# Side-chain substitutions in a minibinder against a hemerythrin domain

The target, a hemerythrin domain-containing protein from Alphaproteobacteria, presented a largely helical site rich in charged and polar side chains. Such a surface poses a chemical problem: its groups are already well solvated, so a binder must replace the water it displaces with well-placed partners while finding enough nonpolar surface to bury.

Target sequence: MLGIAEGILQDLHNDHSEVDSLMDRITGSGDGTEREALFEEMKTKLLAHAHAEQEVLYRPLEASRSEASRSFAHEGTNEHQILEKQLQKLSTEGDKTSEQWAAELKVLRELVEHHVKEEESTGFGCARHDFGKDELEAMAQRFQTRKAQLMTRVAA

Starting sequence of the 82-residue binder: QLLYASGDFTPDELEILAEALEEARELKDPEDQRFFIQSVVNEIKLYREDVEDPEEDPEYLALMREIAEELAEYWAEQDARR

Predicted starting complex, target first:
Amino acid sequence: MLGIAEGILQDLHNDHSEVDSLMDRITGSGDGTEREALFEEMKTKLLAHAHAEQEVLYRPLEASRSEASRSFAHEGTNEHQILEKQLQKLSTEGDKTSEQWAAELKVLRELVEHHVKEEESTGFGCARHDFGKDELEAMAQRFQTRKAQLMTRVAA
Amino acid sequence: QLLYASGDFTPDELEILAEALEEARELKDPEDQRFFIQSVVNEIKLYREDVEDPEEDPEYLALMREIAEELAEYWAEQDARR
């Protein structure tokens, strides 16, 4: 009856899969030039994703009548800030083939995985409860539009 | 604390959770097991606030069972991709 990953929720899930795939490719690469290119692609996509979901999903959840939805959204907002700090650290490091950089990437991956699993368990439930099917579909359109705008800015 | 304040489940809700726990055992990744159960618990807590009497509302209980089944399929799919 109810779609578990409908509308924006399907888009979020698809993005999470794409970032995870990029993380695998970065980890599997031993070439510094290739790692830099893959990291920049992942960084651009992850930042656009996080900012768009913050604006389109988390902001409305922060205004929800449901305490569970508000608590989830506040926690996720804090996690976005932590993820961005770790991304900045990884981005400014000159040697992306070093053991230190690999350890920093592993920390980022663990932060992203935790955020994604919380979002796809608790967050999707909150969103389905707070928003109807038509609302989730409209949010998907806004999410894709906003993400595209942010991808242009981050890539520049 | 939300968990402390809302710790009690009705017998029918406990039956749904027990079935979910059985389904969770089929998942390979312990984190997928944890997050599947967390999602079922969260859905029950969210939707019970929408009904006057969760023990006596067959539509609420049917919805929770349907959601639990859809969540089982979702997390099984995620678990299989790992």

All structures and effects were derived by computation, and none by experiment. Each variant was made from, and compared with, the best design up to that point, termed the baseline. Substitutions always refer to the binder.

## 1. Gln38Lys and Glu43Asp

Gln38Lys with Glu43Asp, both in helix 2, was predicted to improve binding greatly. Gln38 had hydrogen-bonded to target Glu118, Ser121 and Thr122, whereas Lys38 formed a salt bridge with Glu118. The shorter Asp43 preserved the salt bridge to target Arg128. Pairing a cation with Glu118 plausibly helped, although neither substitution was tested alone. Both entered the baseline.

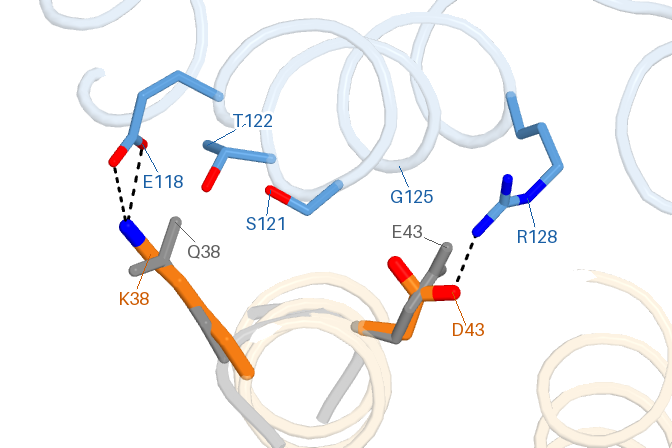
Gln38Lys and Glu43Asp near target Glu118, Ser121, Thr122 and Arg128, with old side chains in gray, new ones in orange and target residues in blue. Each close-up shows one of several predicted models, with close polar atoms joined by dashes; some don't hold up in repeat predictions, and the text doesn't count them.

## 2. Tyr74Arg and Gln78Lys

In helix 3, Tyr74Arg and Gln78Lys together were predicted to be deleterious. Tyr74 had packed against target Ile4 and His13 and hydrogen-bonded to His13 and Glu120; Arg74 rested only on target Ala5. Lys78 gained a salt bridge to Glu120 and packing on His13, which apparently did not compensate for the lost phenolic ring. The baseline was retained.

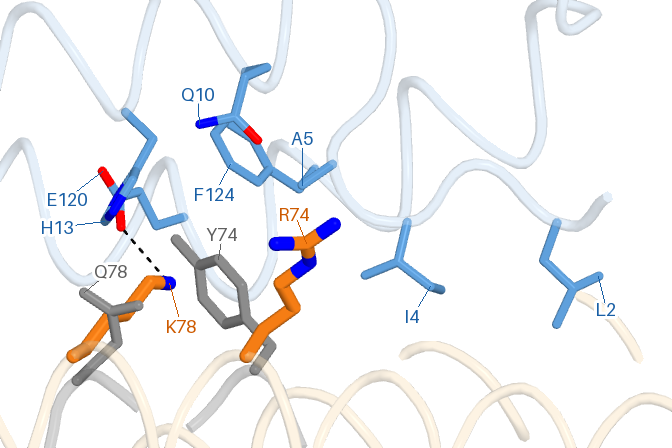
Tyr74Arg and Gln78Lys with target Ile4, Ala5, His13 and Glu120.

## 3. Leu46Ser and Tyr47Thr

Combining Leu46Ser and Tyr47Thr in helix 2 was predicted to impair binding severely, and the pair was discarded. Leu46 had lain against target Cys126 and His129, and Tyr47 against His129. The variant could not be placed reliably on the target, suggesting that small hydroxyl-bearing side chains covered this patch poorly.

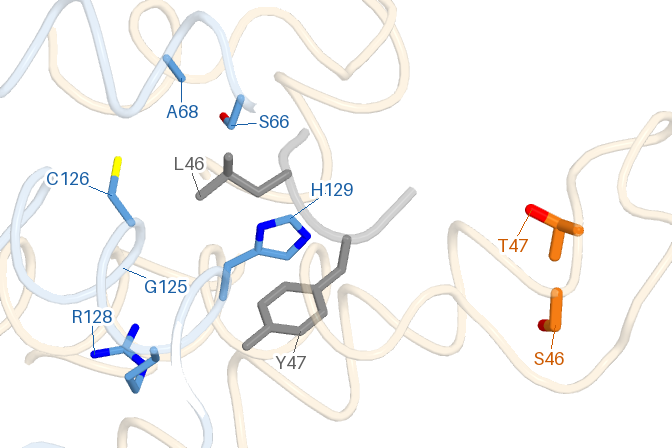
Leu46Ser and Tyr47Thr, superimposed on the baseline pose, with target Cys126 and His129.

## 4. Phe35Thr and Asn42Glu

A strongly deleterious effect was predicted for Phe35Thr with Asn42Glu, also in helix 2. Phe35 had covered target Lys117 and Ser121, while Asn42 hydrogen-bonded to target Thr122. No dependable complex emerged, and neither substitution was kept. Removing the ring or placing a carboxylate at a neutral polar contact could each have contributed.

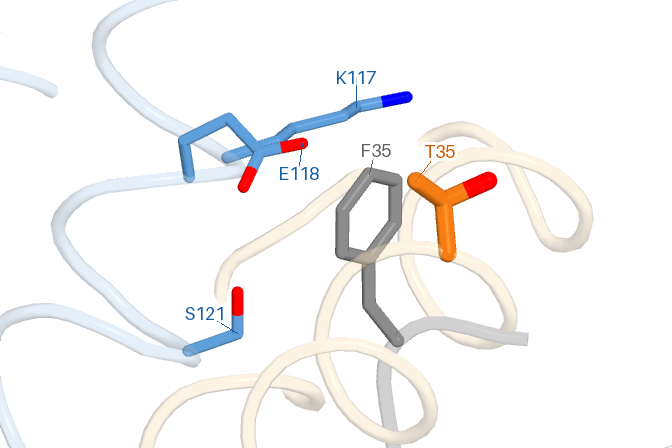
Phe35Thr, overlaid on the baseline pose, with target Lys117, Glu118 and Ser121.

## 5. Phe35Tyr and Tyr47Ala

Phe35Tyr paired with Tyr47Ala was predicted to impair binding markedly. Tyr35 preserved the phenylalanine's contacts and added packing and a hydrogen bond to target Glu118. Ala47, however, scarcely reached target His129. The binder shifted, losing the Asn42 hydrogen bond to target Thr122 and the packing of Asp50 on His129. Truncation at 47 seemed the likelier cause, and the baseline stood.

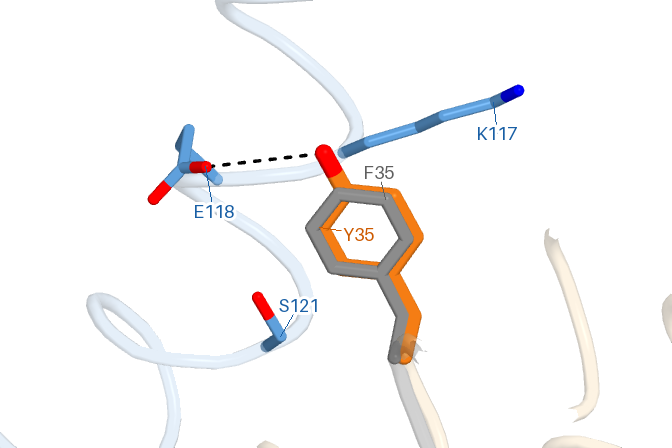
Phe35Tyr beside target Lys117, Glu118 and Ser121.

## 6. Asp50Arg and Glu77Leu

The variant carrying Asp50Arg and Glu77Leu was predicted to be highly deleterious and was dropped. Asp50, in helix 2, had hydrogen-bonded to target His129; Arg50 still packed there but bonded to its backbone instead. Position 77, in helix 3, made no stable target contact in either form. Charge reversal beside the histidine was thus the more evident suspect, though an indirect effect of Leu77 remained possible.

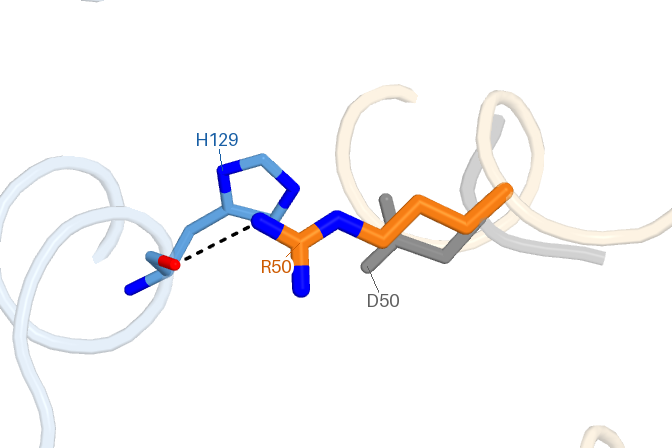
Asp50Arg next to target His129.

## 7. Asp43Gln and Asp50His

Asp43Gln and Asp50His were predicted to impair binding substantially. Gln43 exchanged the salt bridge with target Arg128 for packing on target Gly125, and His50 lost the hydrogen bond to target His129, hardly meeting it at all. Removing both carboxylates probably weakened the match to this end of the target helix. Both aspartates stayed in the baseline.

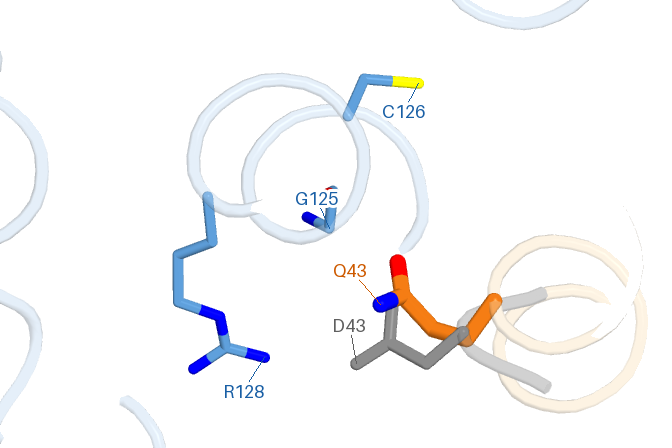
Asp43Gln with target Gly125, Cys126 and Arg128.

## 8. Phe35Tyr and Ser39Ala

Phe35Tyr with Ser39Ala was predicted to be beneficial. Tyr35 again added packing and a hydrogen bond to target Glu118. One helical turn away, Ala39 settled against target Ser121, which Ser39 had only grazed; alanine also favors helix formation. The contrast with variant 5 suggested that Tyr47Ala had been the liability there, without showing which substitution drove the gain here. This variant became the baseline.

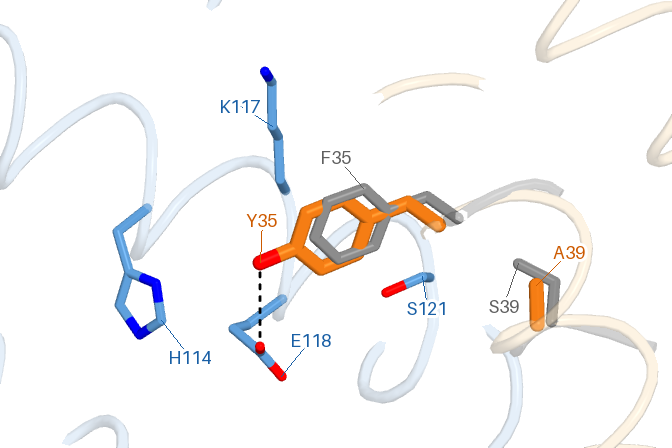
Phe35Tyr and Ser39Ala with target His114, Lys117, Glu118 and Ser121.

## 9. Ile67Leu and Glu70Arg

The helix 3 substitutions Ile67Leu and Glu70Arg were predicted to improve binding, and both were carried forward. Glu70 had packed on target Leu2 and Ile4 in the N-terminal loop. Arg70 kept the Leu2 contact and hydrogen-bonded to its backbone, a natural role for a long donor side chain. Position 67 remained marginal to the interface.

Elsewhere, binder Asp29 and Asp32 gained salt bridges to target Lys117, Tyr35 moved its hydrogen bond from target Glu118 to His114, and Asp43 lost its bridge to target Arg128. The gain therefore could not be assigned to one contact.

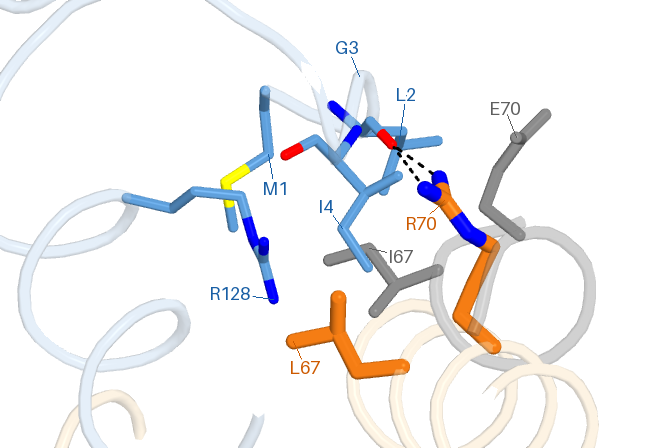
Glu70Arg and Ile67Leu with target Leu2, Gly3, Ile4 and Arg128.

## 10. Glu31Asp and Tyr47Phe

Glu31Asp with Tyr47Phe was predicted to be neutral, leaving the baseline unchanged. Position 31, in helix 2, had no persistent target contact before or after. Phe47 packed against target His129 as tyrosine had, suggesting that the ring mattered more than its hydroxyl.

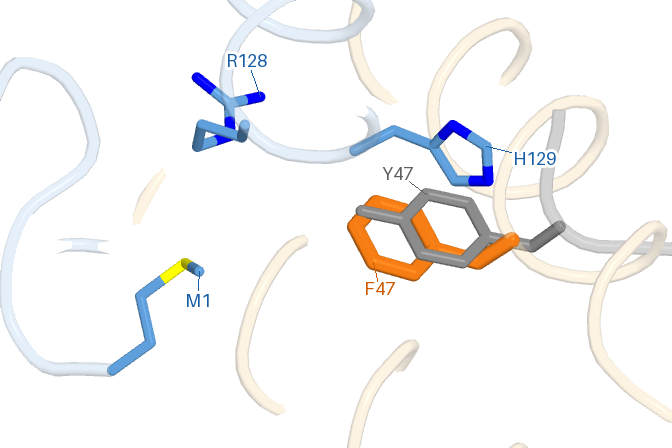
Tyr47Phe near target Arg128 and His129.

## 11. Glu49Thr and Arg70Gln

For Glu49Thr with Arg70Gln, the prediction was a large impairment of binding. Glu49, in helix 2, had only brushed target Ser66, while Arg70 had engaged target Leu2. The variant had no well-defined binding geometry and was set aside. Glutamine may have reached the loop less well, and β-branched threonine may have destabilized the helix.

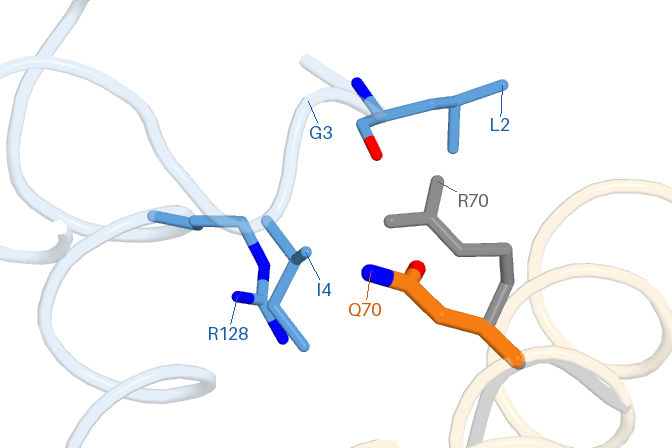
Arg70Gln, placed on the baseline pose, with target Leu2, Gly3 and Ile4.

## 12. Tyr35Arg and Asp50Asn

Tyr35Arg and Asp50Asn were together predicted to be strongly deleterious and were not adopted. Tyr35 had lain across target His114, Lys117 and Glu118, and Asp50 had hydrogen-bonded to target His129. The binder's placement became uncertain. Arginine could have been repelled by Lys117, while asparagine removed the charge facing His129, so both ends of the helix 2 interface were altered at once.

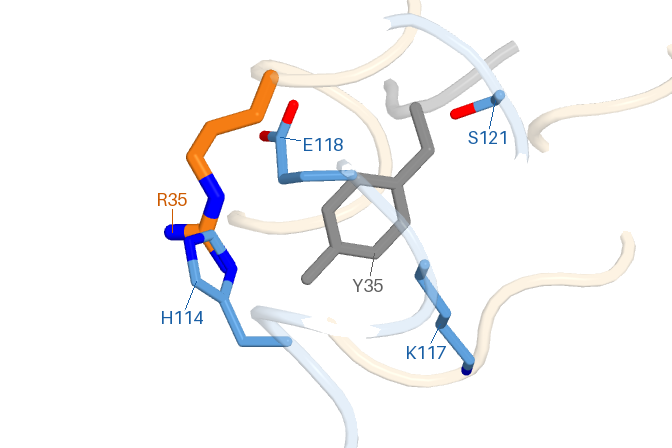
Tyr35Arg, superimposed on the baseline pose, with target His114, Lys117 and Glu118.

## 13. Ala39Val and Arg70His

Ala39Val with Arg70His was predicted to impair binding sharply, so the baseline was kept. Val39 still packed on target Ser121, and His70 retained the backbone hydrogen bond to target Leu2 while adding contact with Ile4. Binder Tyr35 turned from target His114 to Glu118, and Lys38 lost a salt bridge to target Glu75. Valine may have crowded a tight space, but the contacts did not explain so large a loss.

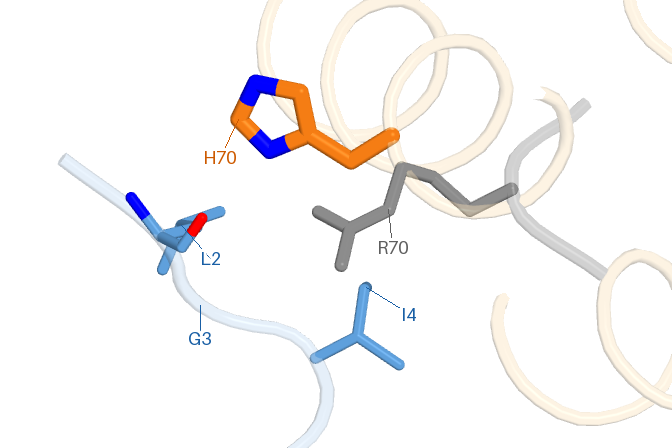
Arg70His with target Leu2, Gly3 and Ile4.

## 14. Tyr35Leu and Leu71Ala

The pair Tyr35Leu and Leu71Ala was predicted to be very deleterious and was rejected. Leucine could not reproduce the hydrogen bond from Tyr35 to target His114, and alanine shortened a helix 3 side chain that had packed on target Ser121. No credible complex was obtained, possibly because both substitutions removed bulk from the same stretch of target helix.

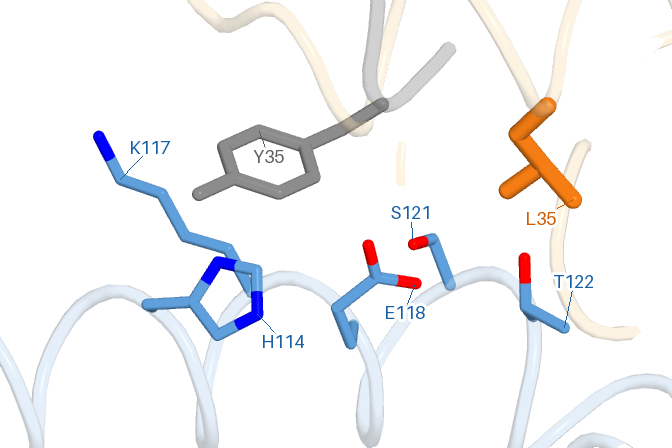
Tyr35Leu, overlaid on the baseline pose, with target His114, Lys117, Glu118 and Ser121.

## 15. Asn42Pro and Glu49Ile

A severe impairment of binding was predicted for Asn42Pro with Glu49Ile, and neither was retained. Asn42 had rested against target Thr122, with Glu49 at the periphery near target Ser66. The variant did not settle into a reliable orientation. Proline lacks a backbone amide hydrogen and probably distorted helix 2, which carried most of the interface.

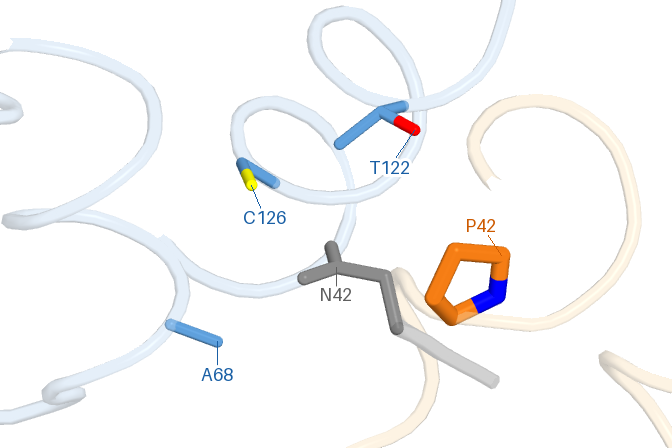
Asn42Pro, placed on the baseline pose, with target Ala68, Thr122 and Cys126.

## 16. Glu49His and Asp50Tyr

Glu49His and Asp50Tyr were predicted to be highly deleterious in combination. Rings replaced adjacent carboxylates that had faced target Ser66 and His129, and the binding mode could no longer be resolved. The result was consistent with a preference for a compact acidic side chain beside His129, although His49 may have shared responsibility. The baseline was unchanged.

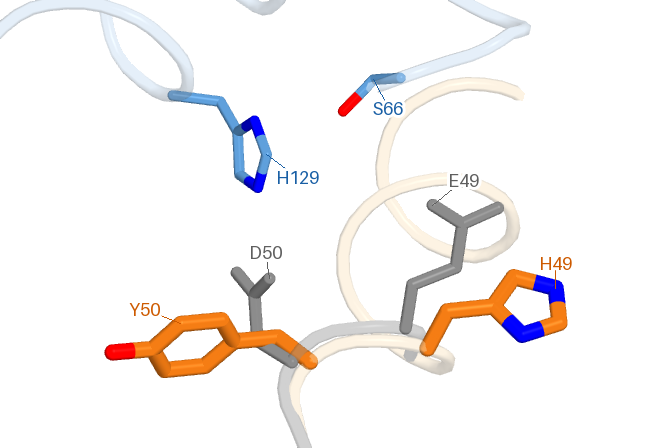
Asp50Tyr and Glu49His, superimposed on the baseline pose, with target Ser66 and His129.

## 17. Asn42Gln and Arg70Ala

Asn42Gln with Arg70Ala was predicted to impair binding greatly and was not carried forward. Glutamine lengthened the side chain that had packed on target Thr122, while alanine removed the one that had bonded to the backbone of target Leu2. With no trustworthy model of the complex, crowding at the first site could not be distinguished from lost contact at the second.

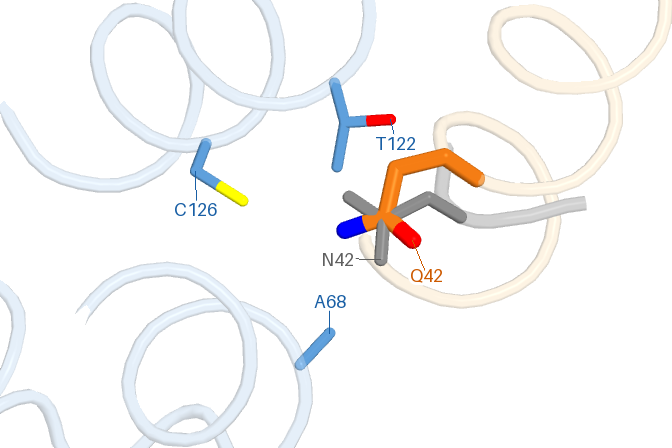
Asn42Gln with target Ala68, Thr122 and Cys126.

## 18. Tyr47Ala and Leu63Ala

Tyr47Ala with Leu63Ala was predicted to be deleterious, and the baseline was retained. Ala47 lost contact with target His129, and Ala63, in helix 3, gave up a glancing contact with target Leu2. The salt bridges from binder Asp29 and Asp32 to target Lys117 also disappeared. Together with variants 3, 5 and 10, this pointed to a preference for an aromatic ring at 47.

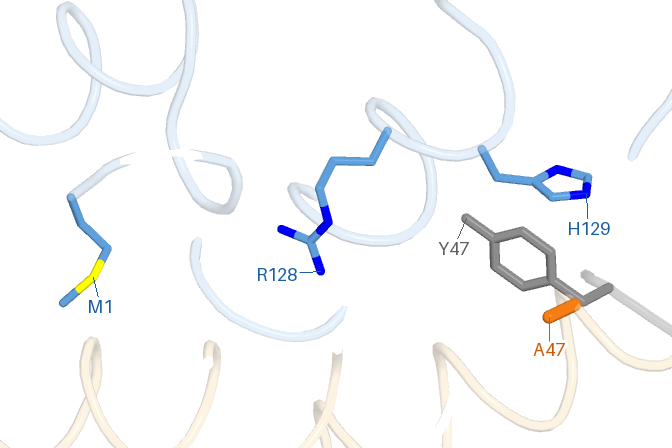
Tyr47Ala near target Arg128 and His129.

## 19. Arg70Asp and Tyr74Pro

Arg70Asp and Tyr74Pro were predicted to be strongly deleterious and were discarded. Asp70 still touched target Leu2 but no longer hydrogen-bonded to its backbone. Pro74 lost the tyrosine's packing and hydrogen bond with target Glu120, and binder Leu71 left target Ser121. Proline probably also disturbed helix 3.

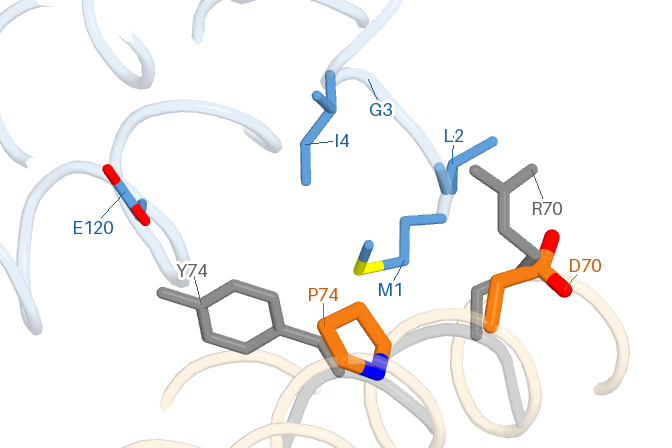
Arg70Asp and Tyr74Pro with target Met1, Leu2, Ile4 and Glu120.

## Final design and preferences of the site

Variant 9 was the best design overall, combining Phe35Tyr, Gln38Lys, Ser39Ala, Glu43Asp, Ile67Leu and Glu70Arg. It was predicted to improve binding greatly over the starting design, with a confidently modelled interface.

Final sequence: QLLYASGDFTPDELEILAEALEEARELKDPEDQRYFIKAVVNDIKLYREDVEDPEEDPEYLALMRELAERLAEYWAEQDARR

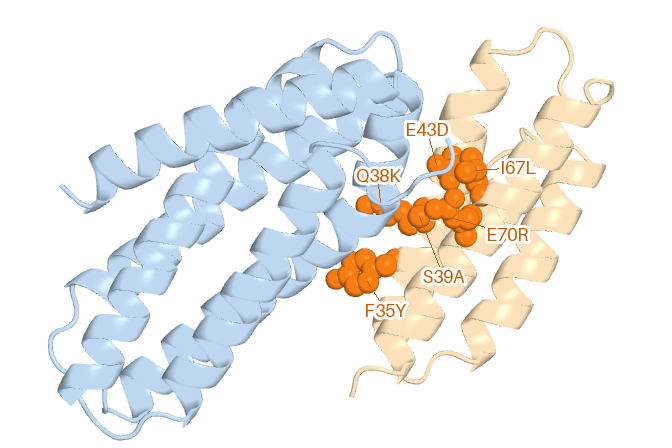
The final complex, with the target in pale blue, the binder in pale orange and side chains differing from the start as orange spheres.

Because substitutions came in pairs, preferences at single positions remained inferences. The predictions favored charge complementarity at one end of helix 2, with binder Asp29 and Asp32 facing target Lys117, and Arg34 and Lys38 facing target Glu118. Next to these they favored tyrosine at 35, spanning target His114, Lys117 and Glu118, followed by compact side chains, Ala39 on target Ser121 and Asn42 on target Thr122. Target His129 was best served by leucine at 46, tyrosine or phenylalanine at 47, and aspartate at 50.

On helix 3, the predictions favored arginine at 70 for the backbone of target Leu2, tyrosine at 74 for target Glu120, and the large nonpolar Leu71 and Trp75 over target Ser121. They disfavored variants that removed the rings at 35, 47 or 74, shrank Leu46 or Leu71, enlarged the side chains at 39 or 42, replaced Asp50 or Arg70, or placed proline within either helix.